# IbaG/YrbA nanobody: interface variants

Target, the BolA-like protein IbaG/YrbA from Gammaproteobacteria (possibly one domain of it): MSADEVKALLEQALPDTTFEVEGGGAKFSVRAIGDIFAGKRPVQRQQTIYGVLNDKIASGEIHAVTMALFTPDEWSAQEN

Starting binder, a nanobody (VHH): EVQLVESGGGLVQAGGSLRLSCVASGIIVEESILAWYRQPPGNERDWVATIFRDKTKYADSVKGRFTVSRDNAKNTLYLQMNSLEPEDTATYYCWDIMNRIWGQGTLVTVSS

Co-folded model of the target and the binder:
């Protein structure tokens, strides 16, 4: 799969969430920013991404996903 | 234990309407990220719609025809399907995105 295809799957399924995806083949890095992560622990945030990509992970089209997952407030706090 | 049970599928003529239900246990529907997916015969599952709190999102192919809603008192997710087309024929699943739980599915057949 391409990074653009992975990004499209994530953007299609999750409202009000901004994604940047890098990588290719079967290994990807995802940065996501969205209110859907508010009140969720880090593992729960990862589980949300896995939930969208579930069928592609099961088929082997996606093998590894590295994640950086933020609320908008958390993302804003990381700016200089 | 999280469980999702779909119902409401059936045979309907093109142009008709159906409402699907997904009764949940082990989660609170109001607080969950829930989606409808569908699997046409011989094809992969396709995303249909997502609901999270007051936010909804729809696939372009169903926008304006399908509506997701929920009844928090019954802990139930709904998919109202209007102006049905033969291309909407599929097994419909509700999906708990975070917990990765599918229901058993409910078959919708739209005849021409």
């Amino acid at each position: 799969m391409s990074a653009d295809e992975v990004k499209a799957l994530l953007e299609q399924a999750l409202p009000d969430t901004t994604f940047e995806v890098e990588g290719g083949g079967a290994k990807f890095s995802v940065r996501a920013i969205g209110d859907i992560f508010a009140g969720k622990r880090p593992v729960q945030r990862q589980q949300t991404i896995y939930g969208v990509l579930n069928d592609k992970i099961a088929s082997g089209e996606i093998h590894a996903v590295t994640m950086a997952l933020f609320t908008p407030d958390e993302w804003s706090a990381q700016e200089n | 234990e999280v469980q999702l049970v779909e119902s409401g599928g059936g045979l309907v003529q093109a142009g008709g309407s159906l409402r699907l239900s997904c009764v949940a246990s082990g989660i609170i529907v109001e607080e969950s990220i829930l989606a409808w997916y569908r699997q046409p015969p011989g094809n992969e599952r396709d995303w249909v719609a997502t609901i999270f709190r007051d936010k909804t999102k729809y696939a372009d192919s169903v926008k304006g025809r399908f509506t997701v809603s929920r009844d928090n008192a019954k802990n139930t997710l709904y998919l109202q399907m209007n102006s049905l087309e033969p291309e909407d024929t599929a097994t419909y699943y509700c999906w708990d995105i975070m917990n990765r739980i599918w229901g058993q599915g409910t078959l919708v057949t739209v005849s021409s």

Both chains are numbered sequentially as shown, not by an antibody scheme. The effects on binding, like the structures, were computed from models; none has been tested in the laboratory.

The target site combined a loop, L14 to D16, with the helix end before it (E11, Q12, A13) and helical residues running from D35 and I36 through Q44, Q47 and T48 to Y50, G51, N54, D55 and K56. It offered small greasy patches around A13, P15 and I36, exposed backbone at E11, A13 and G51, and several acids.

In the starting model, the nanobody's CDR2 covered the loop and I36, while its CDR3 lay along the helical residues from K40 to N54. Its framework added salt bridges from E44 to target K56 and from R45 to target D55, and W47 rested against Q12 and A13. The baseline below is the best design so far, beginning with this one.

## 1. I33L

I33L was predicted to render the binder far less potent against the target, so the baseline stayed as it was. I33, in CDR1, made only marginal contact with target L14, I36, K40 and T48. With L33 the model gave no placement reliable enough to read contacts from. Leucine is as greasy and as large as isoleucine but branches differently, so shape may have mattered here; the light contacts alone do not explain so large a drop.

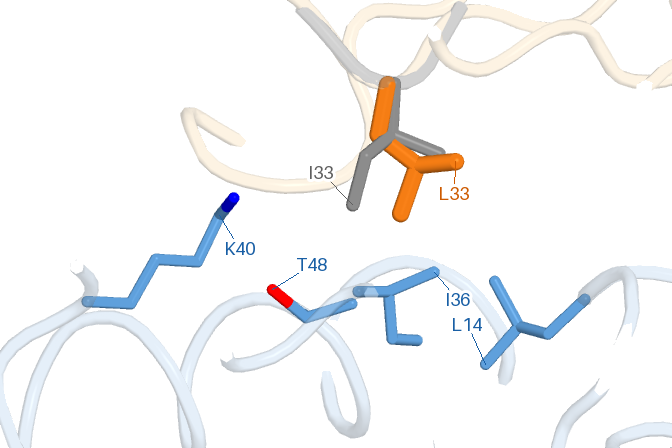
I33L, with the variant laid onto the earlier design's pose: old side chain gray, new one orange, and target residues L14, I36, K40 and T48 blue. Dashes in these pictures mark polar contacts in a single prediction; only those that persist from model to model count as bonds in the text.

## 2. K57H

Checked in silico, K57H looked like a severe binder downgrade, and the baseline was kept. The CDR2 residue K57 had hydrogen-bonded through its side chain to the backbone of target E11 and lain against Q12. No trustworthy pose emerged for H57. Histidine is shorter than lysine and mostly uncharged at neutral pH, so it probably could not replace lysine's reach and charge near E11.

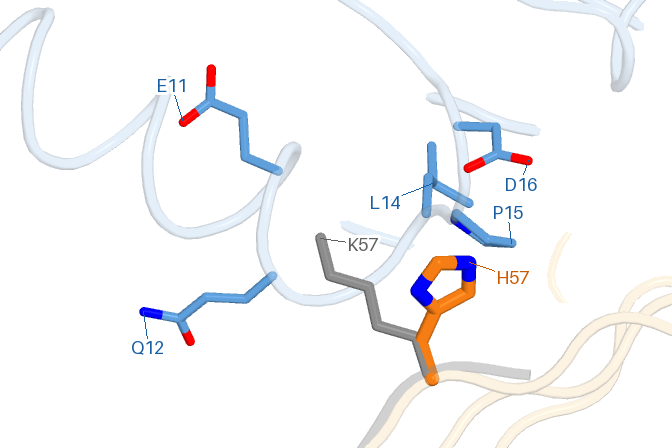
K57H, with the variant laid onto the earlier design's pose, near target residues E11, Q12, L14, P15 and D16.

## 3. M98W

Entry: M98W, binder against the target, a large predicted regression from the baseline, which carried on unchanged. M98, in CDR3, had nestled against target K40 and Q44. The model could not settle on a dependable position for the W98 variant. Tryptophan is much bulkier and more rigid than methionine, and this spot probably had no room for it.

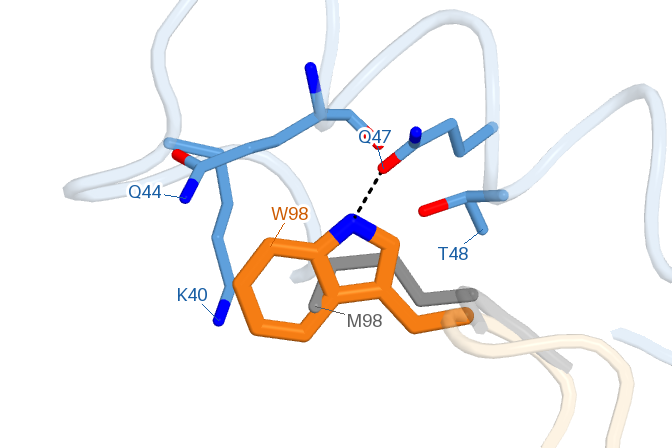
M98W, near target residues K40, Q44, Q47 and T48.

## 4. F52N

Carrying F52N, the binder was predicted to form a plainly weaker interaction than the baseline, so the replacement was dropped. F52, in CDR2, had placed its aromatic ring against target I36. The model of N52 was too uncertain to assign it contacts. Asparagine is small and polar, a poor match for a greasy isoleucine, which likely accounts for the loss.

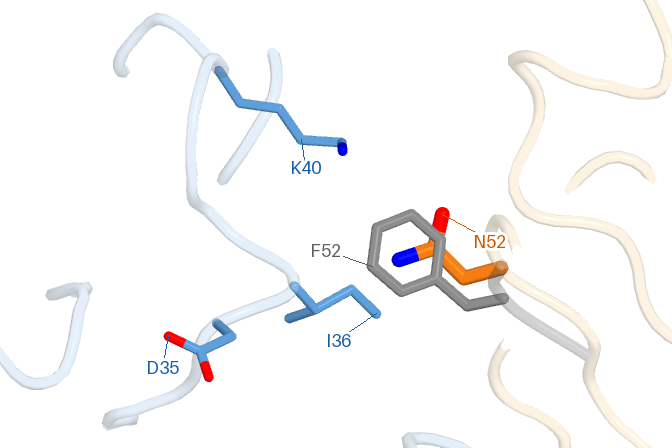
F52N, near target residues D35, I36 and K40.

## 5. K55N

Per the model, K55N probably impaired recognition of the target, and by a wide margin; the baseline stood. K55, in CDR2, had formed a salt bridge with target D16 and touched P15. The N55 variant returned no pose worth interpreting. Asparagine is neutral and shorter, so the attraction to D16 would have been lost, a likely reason for the drop.

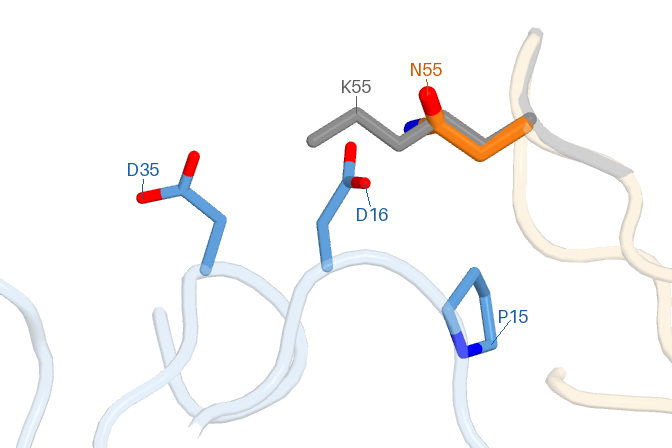
K55N, with the variant laid onto the earlier design's pose, near target residues P15, D16 and D35.

## 6. R100Y

Against the baseline, R100Y was predicted to leave a much poorer binder, and it was not carried forward. In CDR3, R100 had lain along target Y50, G51 and N54 without a salt bridge. For Y100 the modelled arrangement was too unsure to describe. Tyrosine brings a rigid ring in place of a flexible chain, and that may have fitted poorly against this stretch.

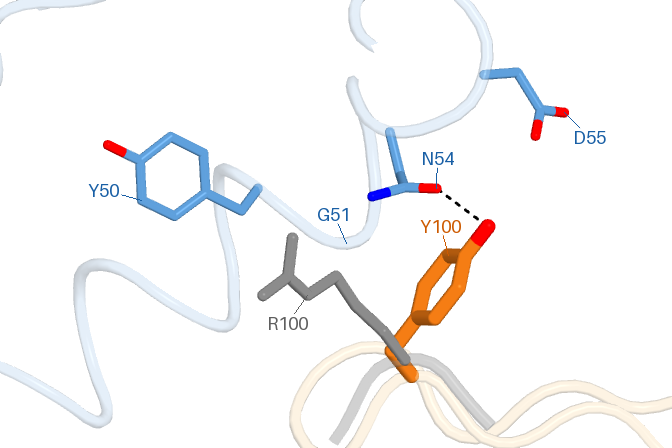
R100Y, near target residues Y50, G51, N54 and D55.

## 7. T50Y

T50Y was predicted to render the binder far less potent against the target, leaving the baseline in place. T50, in CDR2, had hydrogen-bonded through its side chain to the backbone of target A13 while touching A13 and P15. The Y50 variant gave no reliable pose. Tyrosine keeps a hydroxyl but is far larger, so crowding against the loop is the likelier problem.

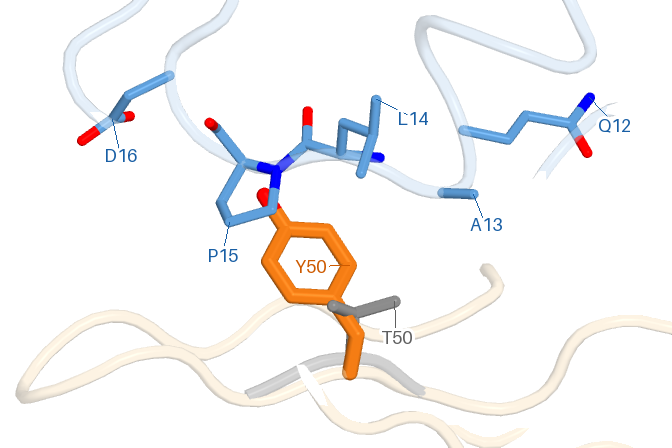
T50Y, with the variant laid onto the earlier design's pose, near target residues Q12, A13, L14, P15 and D16.

## 8. F52W

Checked in silico, F52W looked like a clear binder upgrade, and it became the new baseline. F52 had met only target I36; W52 covered I36 and also reached P15 and D35. Elsewhere, K57 gained a side-chain hydrogen bond to the backbone of target Q12. Tryptophan's larger aromatic surface probably suited this greasy patch, where asparagine had offered little.

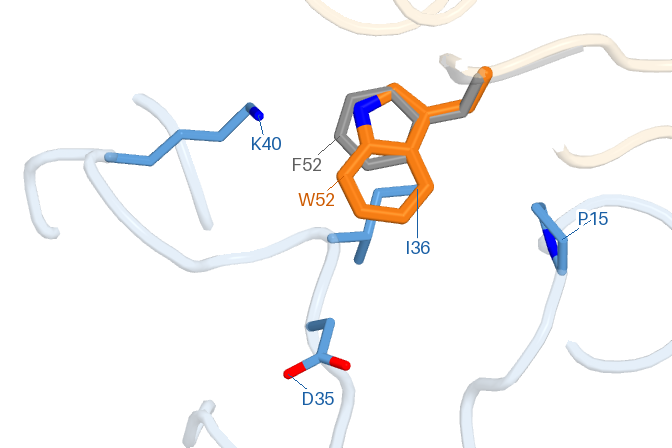
F52W, near target residues P15, D35, I36 and K40.

## 9. R100I

Entry: R100I on the W52 baseline, binder against the target, a plain predicted regression, so R100 stayed. In this baseline R100 had lain against target Y50 and G51. I100 sat against Q47 and N54 instead, and K55 lost its contact with P15. Isoleucine is greasy, and here it had landed beside two polar side chains, a probable mismatch.

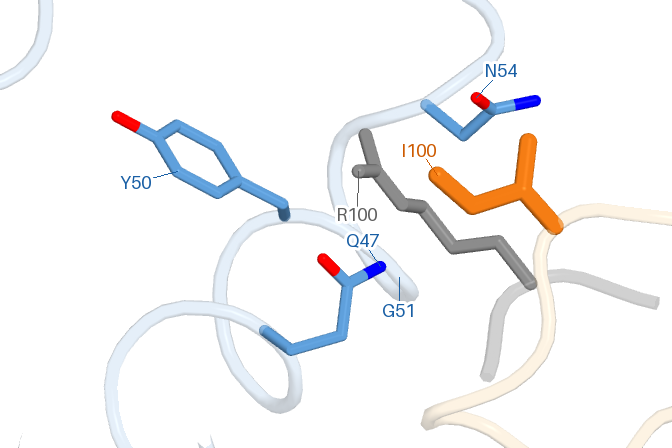
R100I on the W52 baseline, near target residues Q47, Y50, G51 and N54.

## 10. I33E

Carrying I33E, the binder was predicted to form a far weaker interaction than the baseline, which was retained. I33 had been resting against target I36. With E33 the model offered no placement to rely on. Putting a negative charge beside a greasy isoleucine is unfavorable, and that probably explains the result.

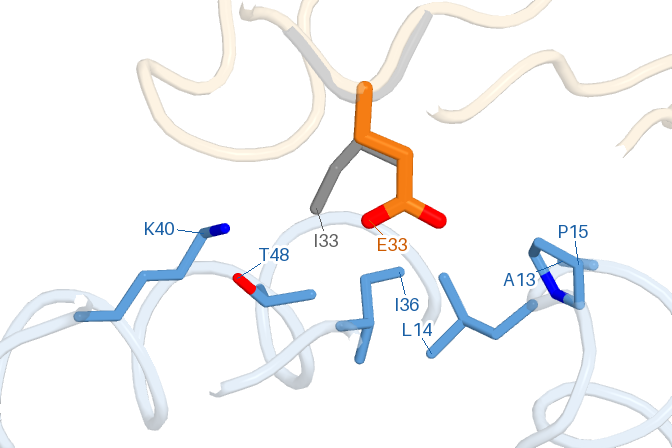
I33E, with the variant laid onto the earlier design's pose, near target residues A13, L14, P15, I36, K40 and T48.

## 11. I97Y

Per the model, I97Y probably impaired recognition of the target, a plain loss, and the baseline did not change. I97, in CDR3, had filled in against target T48 and G51. Y97 moved to A13, and the whole pose shifted. T50 and M98 picked up new contacts, but the framework salt bridges from E44 to K56 and from R45 to D55 disappeared. The larger, more polar tyrosine probably did not fit the isoleucine's place, and the lost charge pairs may have added to the cost.

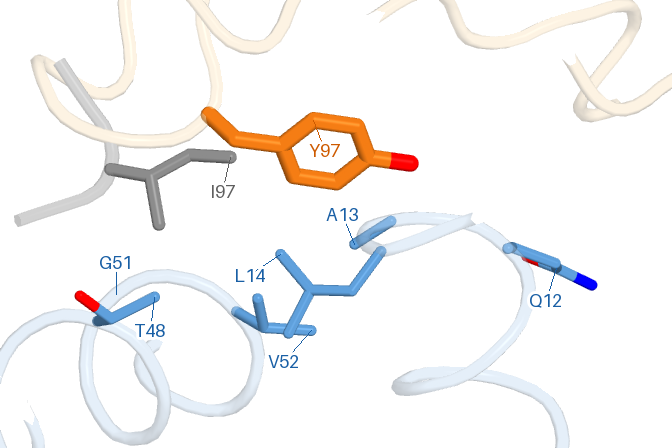
I97Y, near target residues Q12, A13, L14, T48, G51 and V52.

## 12. K55T

Against the baseline, K55T was predicted to leave a much poorer binder, so K55 remained. The lysine had again been paired with target D16 and in contact with P15. T55 came back without a pose that could be trusted. Threonine, like the asparagine tried earlier, is short and neutral and cannot form that salt bridge, the probable cause in both cases.

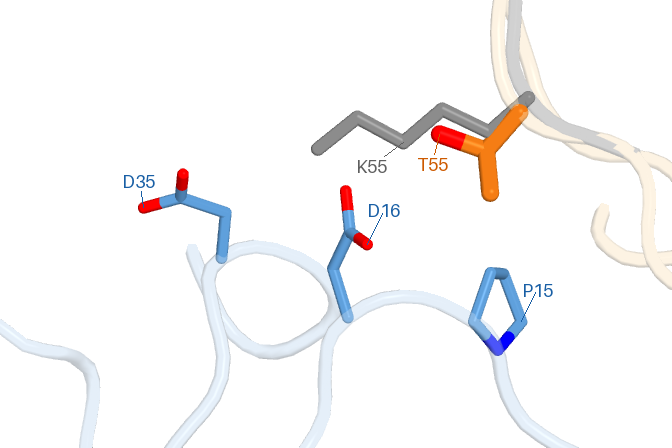
K55T, with the variant laid onto the earlier design's pose, near target residues P15, D16 and D35.

## 13. W95Y

W95Y was predicted to render the binder more potent against the target, and it joined F52W in the new baseline. W95, in CDR3, had hydrogen-bonded through its side chain to the backbone of target G51 and touched G51 and N54. Y95 kept the hydrogen bond and the G51 contact but gave up N54. The contacts therefore do not explain the gain; a smaller aromatic that still hydrogen-bonds may simply have fitted better.

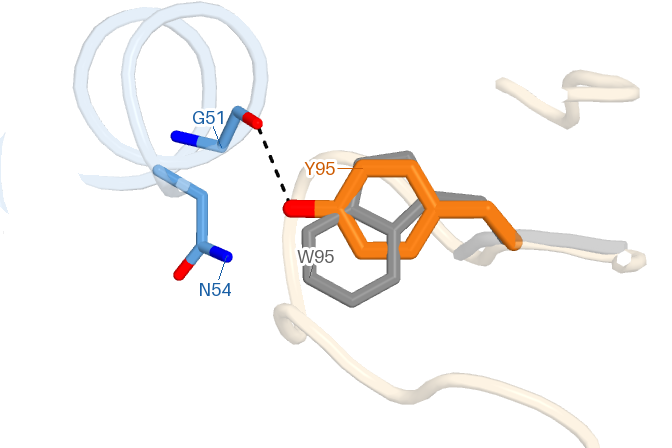
W95Y, near target residues G51 and N54.

## 14. Y95P

Checked in silico, Y95P looked like a severe binder downgrade, and Y95 was kept. The tyrosine's hydrogen bond to the backbone of target G51 vanished, and P95 held no lasting contact with the target. Proline has neither an aromatic ring nor a side-chain hydrogen-bonding group, so it could supply nothing that tyrosine had provided.

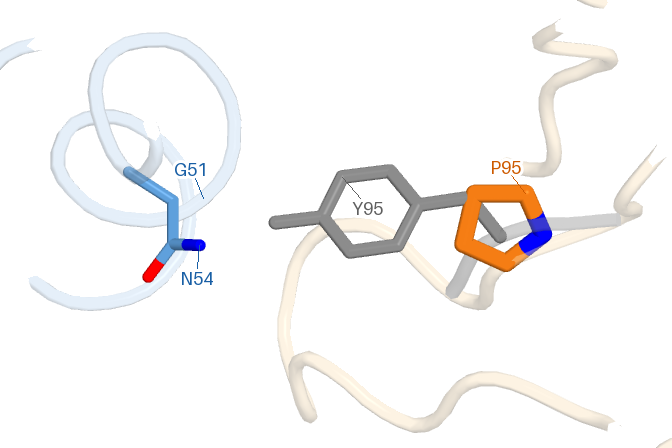
Y95P, near target residues G51 and N54.

## 15. T50L

Entry: T50L, binder against the target, a large predicted regression from the baseline, which went forward unaltered. T50 had still been hydrogen-bonding to the backbone of target A13 and touching that residue. L50 yielded no dependable pose. Leucine's side chain cannot hydrogen-bond, and it is larger than threonine; either difference could have contributed.

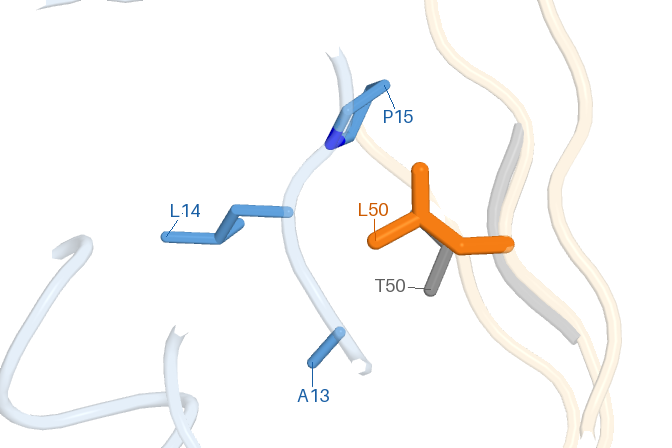
T50L, with the variant laid onto the earlier design's pose, near target residues A13, L14 and P15.

## 16. W52F

Carrying W52F, the binder was predicted to form a plainly weaker interaction than the baseline, so W52 stayed. The tryptophan had touched target P15, D35 and I36; F52 retained only I36. This mirrored the earlier F52W variant, now with Y95 in place, and suggests that the extra aromatic surface was worth having in both settings.

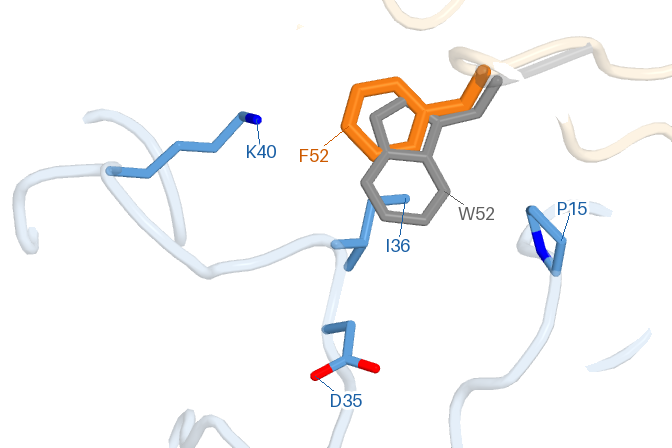
W52F, near target residues P15, D35, I36 and K40.

## 17. I33V

Per the model, I33V probably impaired recognition of the target, plainly though less drastically than leucine or glutamate had at this position. The baseline kept I33, which grazed target L14, I36, K40 and T48. V33 settled against I36, so the contacts by themselves do not account for the loss. Valine is slightly smaller than isoleucine and may have filled the space less well.

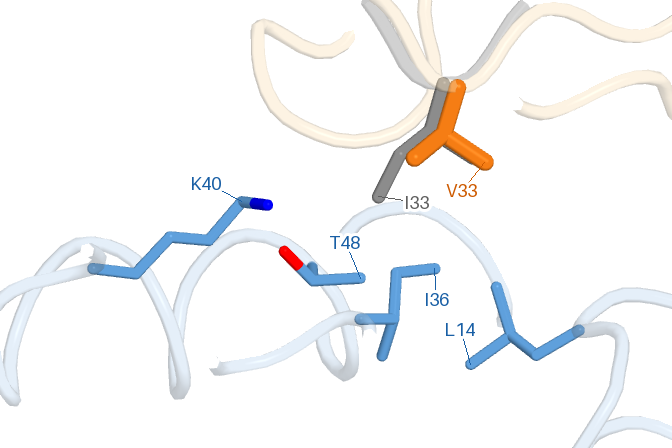
I33V, near target residues L14, I36, K40 and T48.

## 18. K55R

Against the baseline, K55R was predicted to leave the binder essentially unchanged, and K55 was retained. The lysine had touched target P15 and D16 and formed a salt bridge with D16. R55 preserved all of this and added a salt bridge with D35. Both side chains are long and positive, which probably explains the parity; the additional charge pair brought no visible benefit.

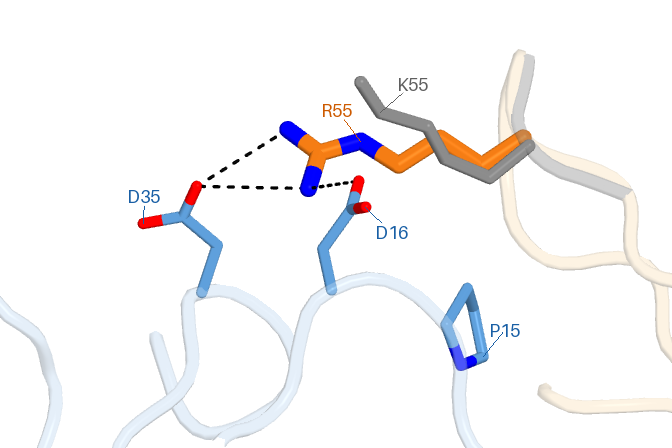
K55R, near target residues P15, D16 and D35.

## 19. R100I

R100I, this time on the baseline carrying W52 and Y95, was predicted to render the binder more potent against the target, and it was carried forward. I100 kept the arginine's contacts with target Y50 and G51, rather than sliding to Q47 and N54 as before. Elsewhere, I97 reached L14, the backbone of M98 hydrogen-bonded to Q47, and W102 hydrogen-bonded to N54. Arginine had shown no charge partner here, so a compact greasy residue may have suited the spot once it was well placed. The two baselines differed only at position 95, so the smaller Y95 may have helped, though the models do not prove it.

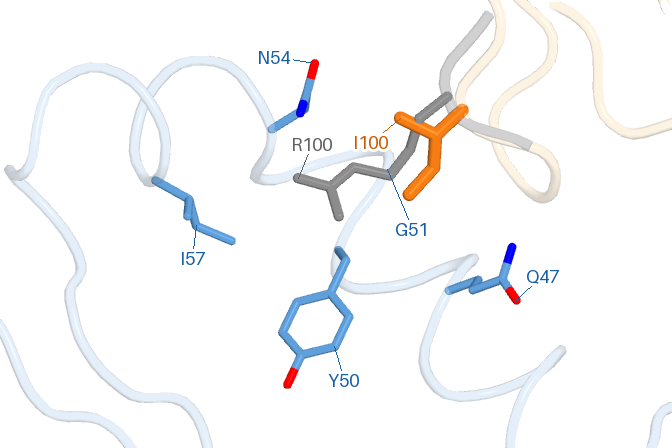
R100I on the baseline with W52 and Y95, near target residues Q47, Y50, G51, N54 and I57.

## Final design

The best design overall was the last baseline, combining F52W, W95Y and R100I. It was predicted to bind far better than the starting nanobody, with a confidently modelled interface.

Final binder: EVQLVESGGGLVQAGGSLRLSCVASGIIVEESILAWYRQPPGNERDWVATIWRDKTKYADSVKGRFTVSRDNAKNTLYLQMNSLEPEDTATYYCYDIMNIIWGQGTLVTVSS

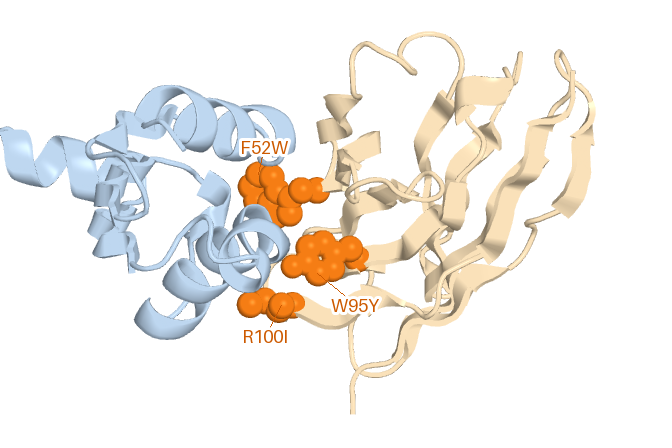
The whole final complex, with the target pale blue, the binder pale orange, and the side chains that differ from the start shown as orange spheres.

## What this target wants from a binder

The predictions favor a broad aromatic at binder position 52, over target P15, D35 and I36: tryptophan beat phenylalanine in both comparisons, and asparagine fell short. At 55 they favor a long, positive side chain facing D16. Lysine and arginine were equivalent, while neutral asparagine and threonine lost badly.

Position 50 favored threonine, small and able to hydrogen-bond to the backbone of A13; tyrosine and leucine both failed. Position 57 favored lysine over histidine beside E11 and Q12. At 33, isoleucine outdid leucine, valine and glutamate, so even modest changes there carry risk.

In CDR3, position 95 favored tyrosine, which hydrogen-bonds to the backbone of G51, over tryptophan, with proline to be avoided. Isoleucine at 97 and methionine at 98 each outperformed the one bulkier aromatic tried there. Position 100 depended on its surroundings: isoleucine lost to arginine beside W95 but won beside Y95, and tyrosine did poorly in the starting design. A replacement that fails in one baseline may therefore merit another look after a neighbor changes.

The framework salt bridges to K56 and D55 were never tested directly, but they were missing in the shifted, weaker I97Y model. Keeping them seems prudent.